# Side-chain changes in a minibinder against pyrimidine dimer DNA glycosylase

Target, pyrimidine dimer DNA glycosylase/endonuclease V from Enterobacteriaceae (possibly a single domain): HQRLGKQRVECLQILNVLFGVKSSWANHPAVLMWKGYEGALIEYSLTICEEWTSRGYKDTCAAKIFNLAKANLG

Starting minibinder, 77 residues: MSRELIELIRKVDKMGAPGGEAMGAESDEEAAAYYEEMVRIIDRVLARLGEDDPELRERFRLERRLAKRVIRILRRQ

The site spans two helical stretches of the target and the loop between them. Target L46, A62 and F66 offer a nonpolar surface, accompanied by acidic E43 and E50 and basic K58 and K70. The starting binder meets it mainly through helix 3, with support from helices 1 and 2.

All structures and binding outcomes here are computed predictions, not measurements. Each round changes the parent, the best design so far. Residues belong to the binder unless identified as the target's.

## Round 1: Y35W+E63R+L66I

Should Y35W+E63R+L66I be adopted, the target is predicted to be held far more weakly, with no reliable binding mode. In the parent, Y35 on helix 2 and L66 on helix 3 lie against target F66, while E63 forms a salt bridge with target K70. Arginine could turn that attraction into repulsion, although the reshaped nonpolar side chains may also contribute. The parent is kept.

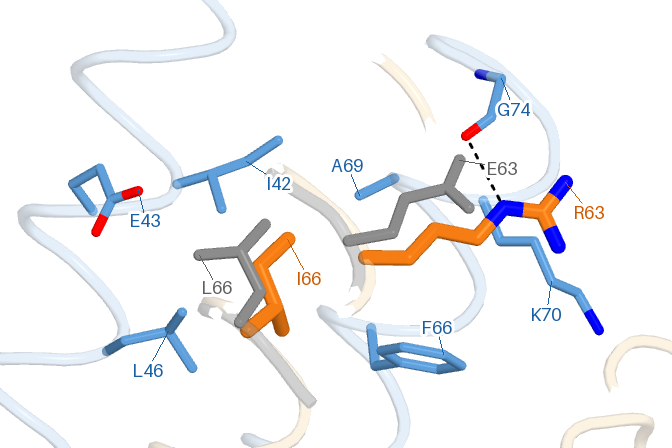
L66I and E63R are shown with target L46, F66 and K70, with old side chains in gray, new ones in orange and target residues in blue. These views use one predicted model apiece and draw its polar contacts as dashes; the discussion ignores those that don't recur across predictions.

## Round 2: D28E+F60Y+A67M

The D28E+F60Y+A67M variant is predicted to bind less avidly than the parent and is set aside. E28 preserves the salt bridge from helix 2 to target K58. On helix 3, M67 still meets target F66, and Y60 makes no lasting contact. M38 loses its contact with target F66, perhaps because the longer M67 competes for the ring.

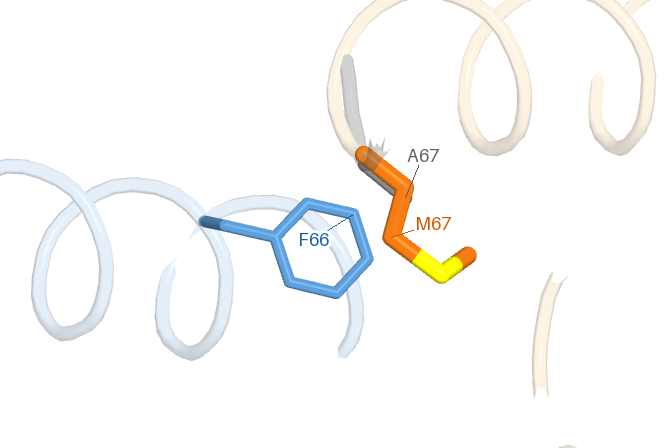
A67M is shown with target F66.

## Round 3: Y35F+M38A+I73L

As modelled, Y35F+M38A+I73L binds less tightly than the parent, which stays. F35 lacks tyrosine's hydroxyl and loses the hydrogen bond to target N67, while the short A38 no longer reaches target F66 or K70. L73 adds a contact with target T53, but V70 loses target A63 and F66. Thinner coverage of the nonpolar surface is a plausible cause.

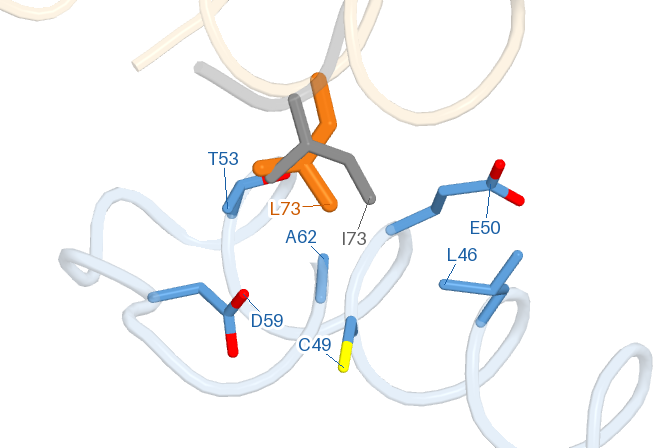
I73L is shown with target C49, E50, T53 and A62.

## Round 4: D13S+M38K+R69M

For D13S+M38K+R69M, the computed result is a large loss of binding, with no dependable placement on the target. In the parent, D13 on helix 1 pairs with target K70, and R69 on helix 3 pairs with target E43 and E50. Neutral replacements cannot form these salt bridges, and K38 may add repulsion near target K70. None of the changes is kept.

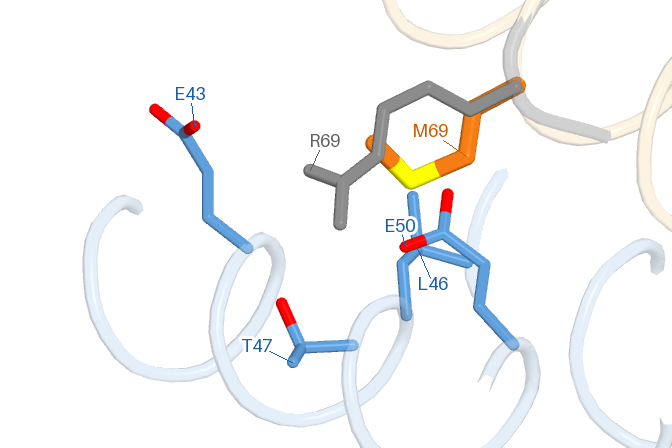
R69M, overlaid on the parent's pose, is shown with target E43, L46, T47 and E50.

## Round 5: R65Y+I73L+Q77L

Versus the parent, R65Y+I73L+Q77L is predicted to be much the weaker binder and is dropped. Its complex is too uncertain to inspect. Tyrosine removes a positive charge near target E43, and leucine at the C-terminus lacks the amide with which Q77 may hydrogen-bond to the backbone of target D59. Either could matter, as could the altered branching at position 73.

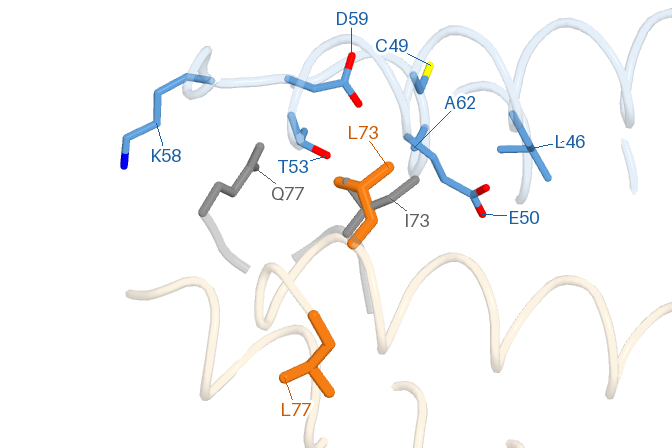
I73L and Q77L are shown with target C49, E50, K58 and D59.

## Round 6: F60L+V70N+Q77G

With F60L+V70N+Q77G, the target is expected to be held far more weakly, and no credible complex emerges. The parent's V70 sits on target A62, A63 and F66, where a polar asparagine would probably shed water without finding good partners. Glycine also removes the side chain lying along target K58 and D59, whereas F60 only grazes the target. The parent stands.

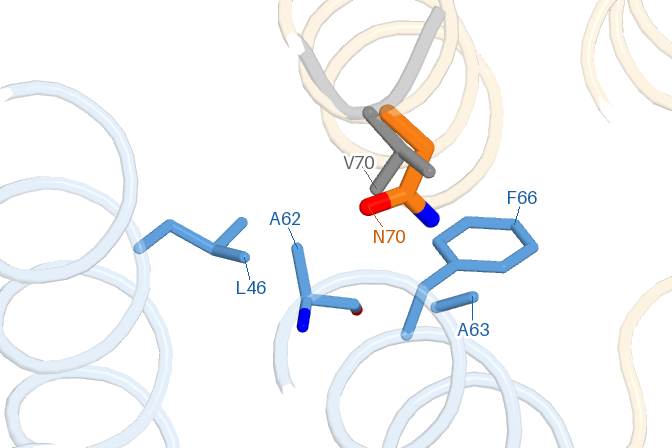
V70N, overlaid on the parent's pose, is shown with target L46, A62, A63 and F66.

## Round 7: F60Q+E63K+Q77M

The F60Q+E63K+Q77M variant is predicted to bind far less avidly, in no well-defined orientation, and is discarded. As in round 1, a positive residue replaces the glutamate that pairs with target K70, which suggests repulsion. Losing the F60 ring might also disturb the binder's own packing, and M77 gives up a polar amide.

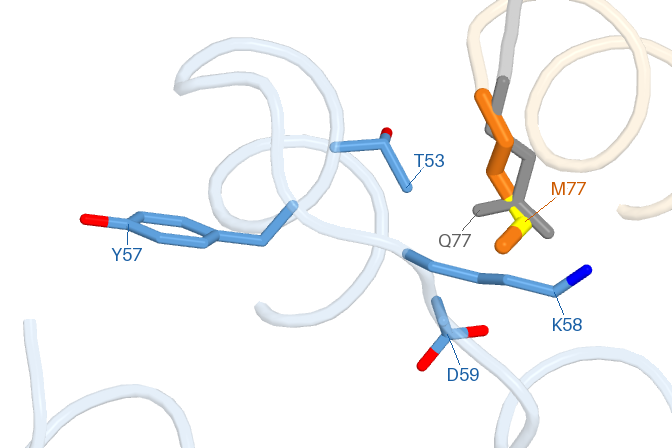
Q77M, overlaid on the parent's pose, is shown with target T53, Y57, K58 and D59.

## Round 8: G16D+R59Y+Q77Y

In the prediction, G16D+R59Y+Q77Y binds far less tightly and cannot be placed reliably, so the parent remains. G16 on helix 1 brushes target N67 and K70, and there may be little room for aspartate. Y77 adds bulk beside the target loop. Replacing R59 removes a like charge near target K70, but any benefit is hidden in this combination.

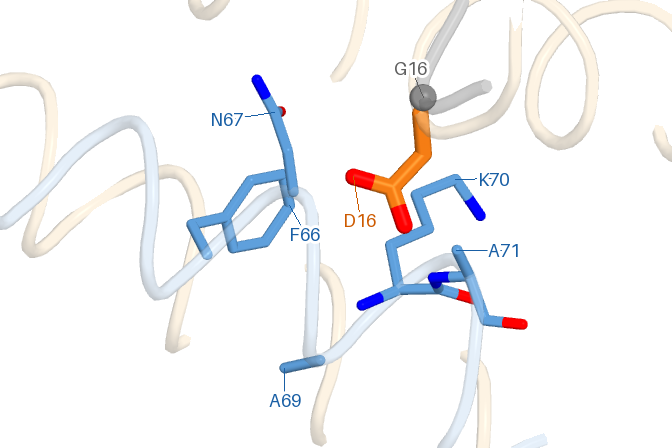
G16D, overlaid on the parent's pose, is shown with target F66, N67 and K70.

## Round 9: M23V+I73V+R76G

For M23V+I73V+R76G, the computed result is a gain in binding, and this variant becomes the parent. The smaller V73 retains target C49, E50 and A62, adds target T53 and D59, and forms a backbone hydrogen bond to target T53. In the loops, G76 lightly touches target T53 and S54, and V23 has no stable contact.

Elsewhere, L62 gains target L73 and L66 gains target I42, while Y35 gives up target A63 and N67 and M38 gives up target K70. Trimming positions 73 and 76 may let helix 3 settle closer, although no single change can be credited.

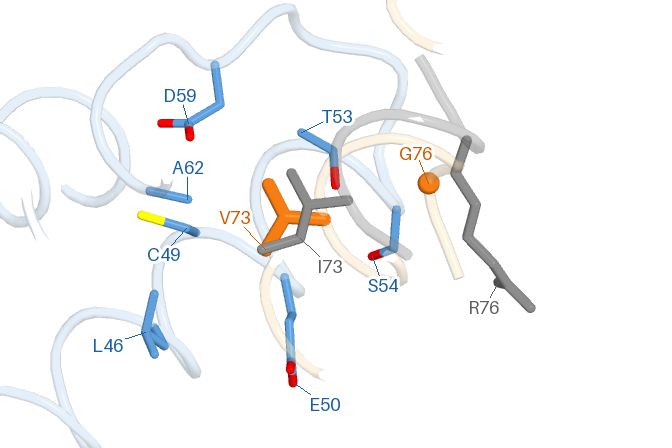
I73V and R76G are shown with target C49, E50, T53, S54 and D59.

## Round 10: E21P+R69K+G76E

Against the new parent, E21P+R69K+G76E is modelled as the weaker binder and is not retained. K69 keeps the salt bridge to target E50 but loses both the salt bridge and the backbone hydrogen bond to target E43. Lysine's single amine probably cannot span the partners of arginine's broad guanidinium group. E76 bonds to the backbone of target S54, but V73 loses its bond to target T53, and proline may strain helix 1.

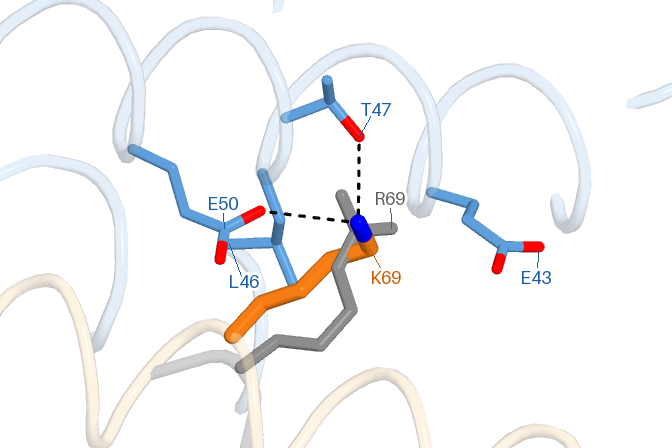
R69K is shown with target E43, L46, T47 and E50.

## Round 11: D13E+V70I+V73T

Should D13E+V70I+V73T be adopted, binding is predicted to be far weaker, with no trustworthy arrangement of the chains. The changes look conservative, yet E13 lengthens the partner of target K70, I70 adds bulk against target A62 and F66, and T73 puts a hydroxyl in place of a methyl at a closely packed position. The fit may leave little tolerance, and the parent is kept.

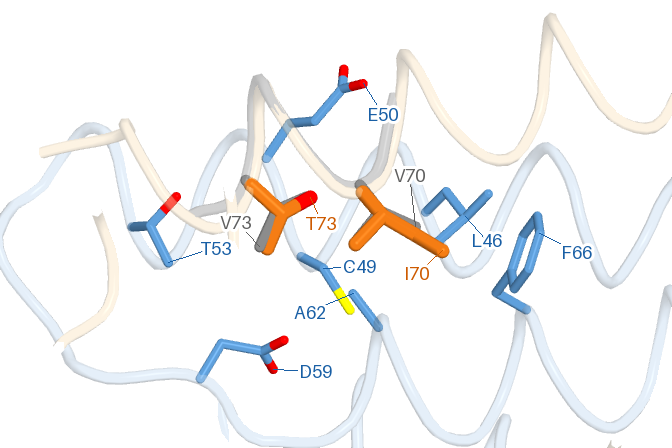
V73T and V70I, overlaid on the parent's pose, are shown with target C49, T53, A62 and F66.

## Round 12: E21Q+L62H+G76K

The E21Q+L62H+G76K variant is expected to bind less avidly and is set aside. Q21 gains a hydrogen bond to target N67, and H62 on helix 3 trades packing against target L73 for a hydrogen bond to target E43. K76 now touches target T53, which V73 loses. The new polar contacts, which compete with water, may not repay the lost packing.

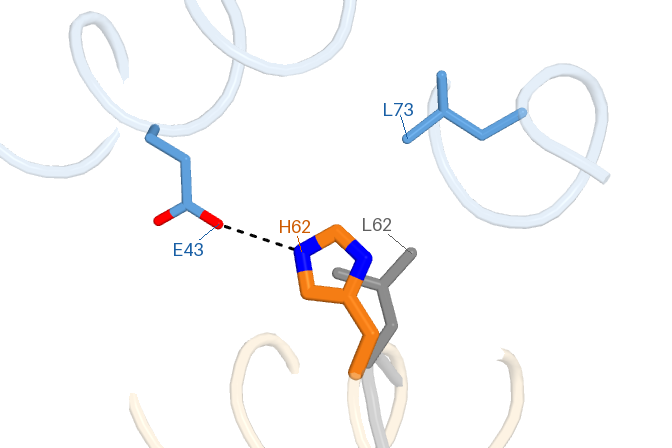
L62H is shown with target E43 and L73.

## Round 13: V45I+L66Y+A67L

As computed, V45I+L66Y+A67L binds less tightly than the parent, which stays. Y66 spreads across target I42, E43, L46, F66 and A69, L67 keeps target F66, and I45 on helix 2 has no lasting target contact. However, Y35 and V70 lose target F66, and L62 loses target L73. The larger side chains may prop their neighbours off the surface.

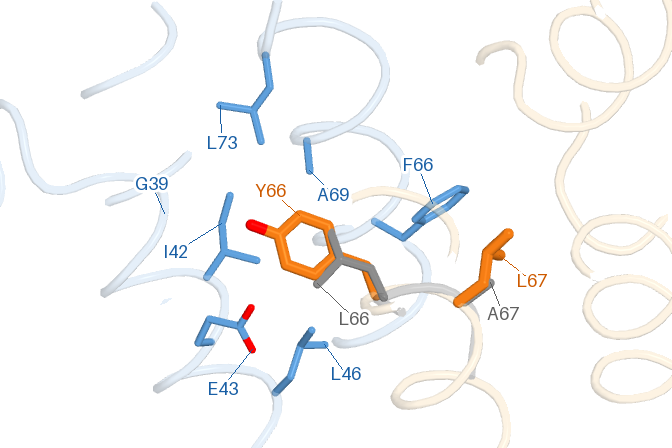
L66Y and A67L are shown with target I42, E43, L46, F66 and A69.

## Round 14: D28P+R69M+V70I

For D28P+R69M+V70I, the predicted result is a large loss of binding, and the pose is unresolved. Proline removes the charge that pairs with target K58, and methionine cannot reproduce the polar links from R69 to target E43, T47 and E50. I70 may again crowd the nonpolar surface, though its effect is not isolated. The changes are dropped.

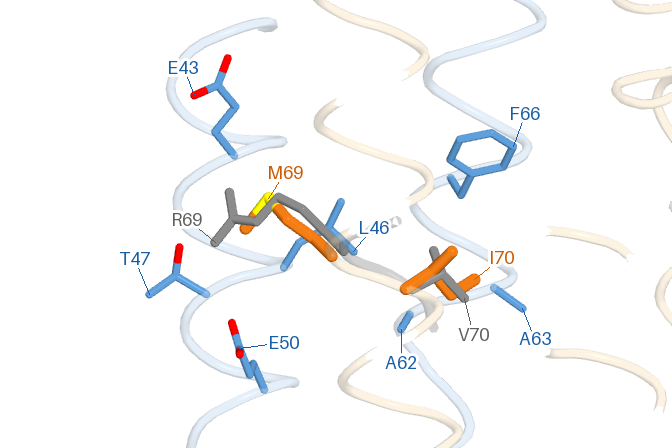
R69M and V70I are shown with target E43, T47, E50, A62 and F66.

## Round 15: R65Y+L66P+R69K

Versus the parent, R65Y+L66P+R69K is expected to be much the weaker binder, with no convincing docking. In the parent, which is retained, R65 and R69 both form salt bridges with target E43, and L66 rests on target I42 and F66. Besides removing the arginines, the variant places proline within helix 3, probably distorting the main binding helix.

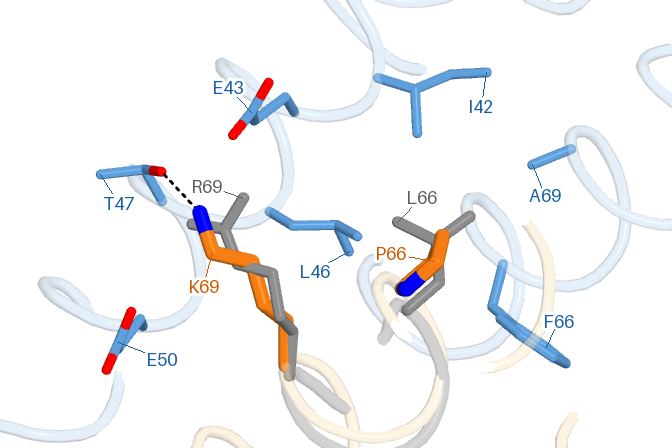
R69K and L66P are shown with target I42, E43, E50 and F66.

## Round 16: E63P+L66M+G76R

With E63P+L66M+G76R, the target is predicted to be held far more weakly, and the geometry is uncertain. P63 cannot pair with target K70 and, lacking a backbone amide hydrogen, may interrupt helix 3. The roles of the more flexible M66 and the restored R76 cannot be separated from this. The parent stands.

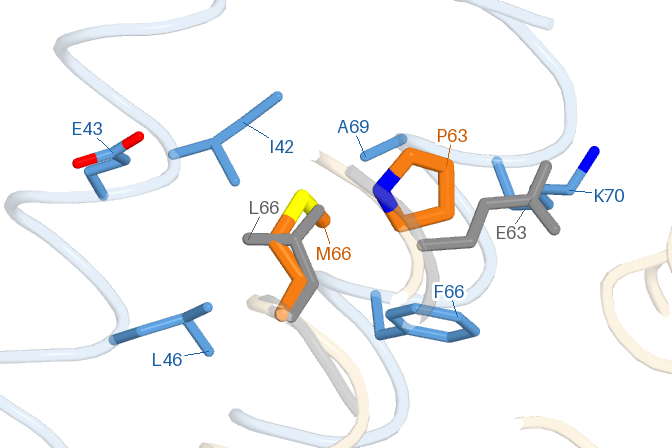
L66M and E63P are shown with target I42, F66 and K70.

## Round 17: D13L+E21D+V70Y

The D13L+E21D+V70Y variant is computed to bind far less avidly, without a dependable complex, and is discarded. L13 removes an acidic partner of target K70, and tyrosine is probably too large for valine's place against target A62 and F66. D21 shortens a side chain that makes only glancing contact.

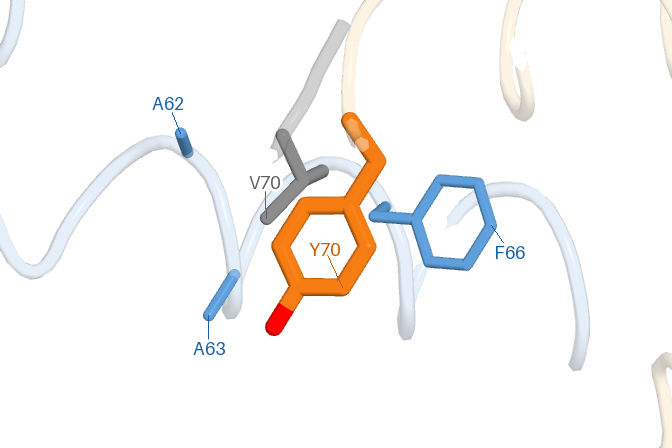
V70Y is shown with target A62, A63 and F66.

## Round 18: E21H+R59Y+G76Y

As modelled, E21H+R59Y+G76Y binds far less tightly and finds no clear position, so the parent remains. E21 and G76 only skim the target, and R59 sits near the like-charged target K70. These contacts do not explain so large a loss.

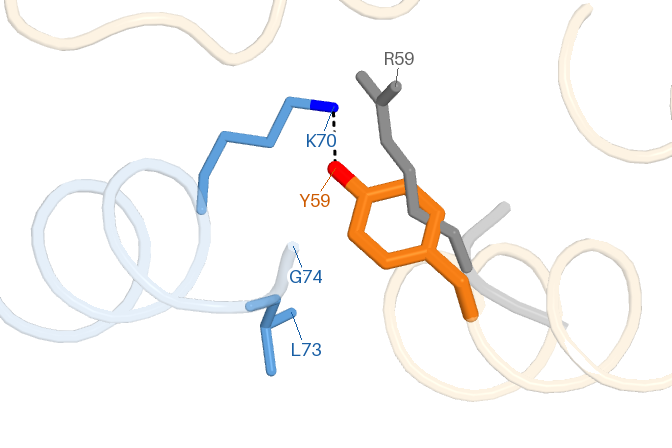
R59Y is shown with target K70, L73 and G74.

## Round 19: K14E+G16A+P18A

For K14E+G16A+P18A, the predicted result is a gain in binding, and all three helix 1 changes are carried forward. A16 rests against target K70, while E14 and A18 make no stable target contact. V23 now meets target T60 and A63, and R59 no longer lies close to target K70. Alanine favors a helix more than glycine or proline does, so a steadier helix 1 may contribute, but the changes are not tested separately.

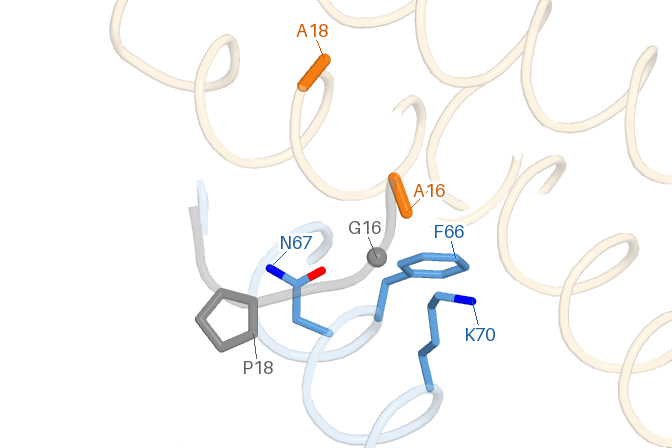
G16A and P18A are shown with target F66, N67 and K70.

## Final design

The best design combines M23V+I73V+R76G with K14E+G16A+P18A. It is predicted to bind far better than the starting design, through a confidently modelled interface.

Final sequence: MSRELIELIRKVDEMAAAGGEAVGAESDEEAAAYYEEMVRIIDRVLARLGEDDPELRERFRLERRLAKRVIRVLRGQ

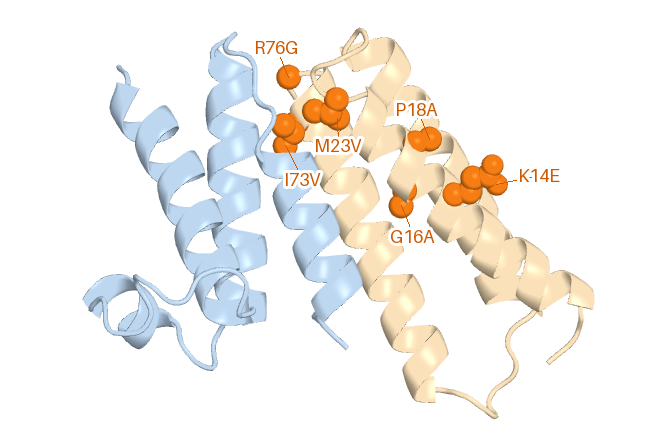
The final complex is shown with the target in pale blue, the binder in pale orange and side chains that differ from the start as orange spheres.

## What the target wants from a binder

The predictions favor a closely fitted nonpolar core. Y35, M38, L66, A67 and V70 gather around target F66, with L66 also reaching target I42 and L62 covering target L73. Compact side chains suit the margins: V73 against target C49, T53 and A62, followed by glycine at 76, V23 on target T60 and A63, and A16 on target K70.

Around this core they favor complementary charges. Acidic D13 and E63 pair with target K70, and D28 with target K58. R65, R69 and R72 serve target E43 and E50, with arginine at 69 bridging both.

The predictions disfavor combinations that remove or reverse these charges, put proline in helix 3, enlarge positions 66 and 67, or place a polar or larger residue at 70. Extra contacts at one position can come at the expense of its neighbours. Because every round changes several residues together, these preferences for individual positions remain inferences.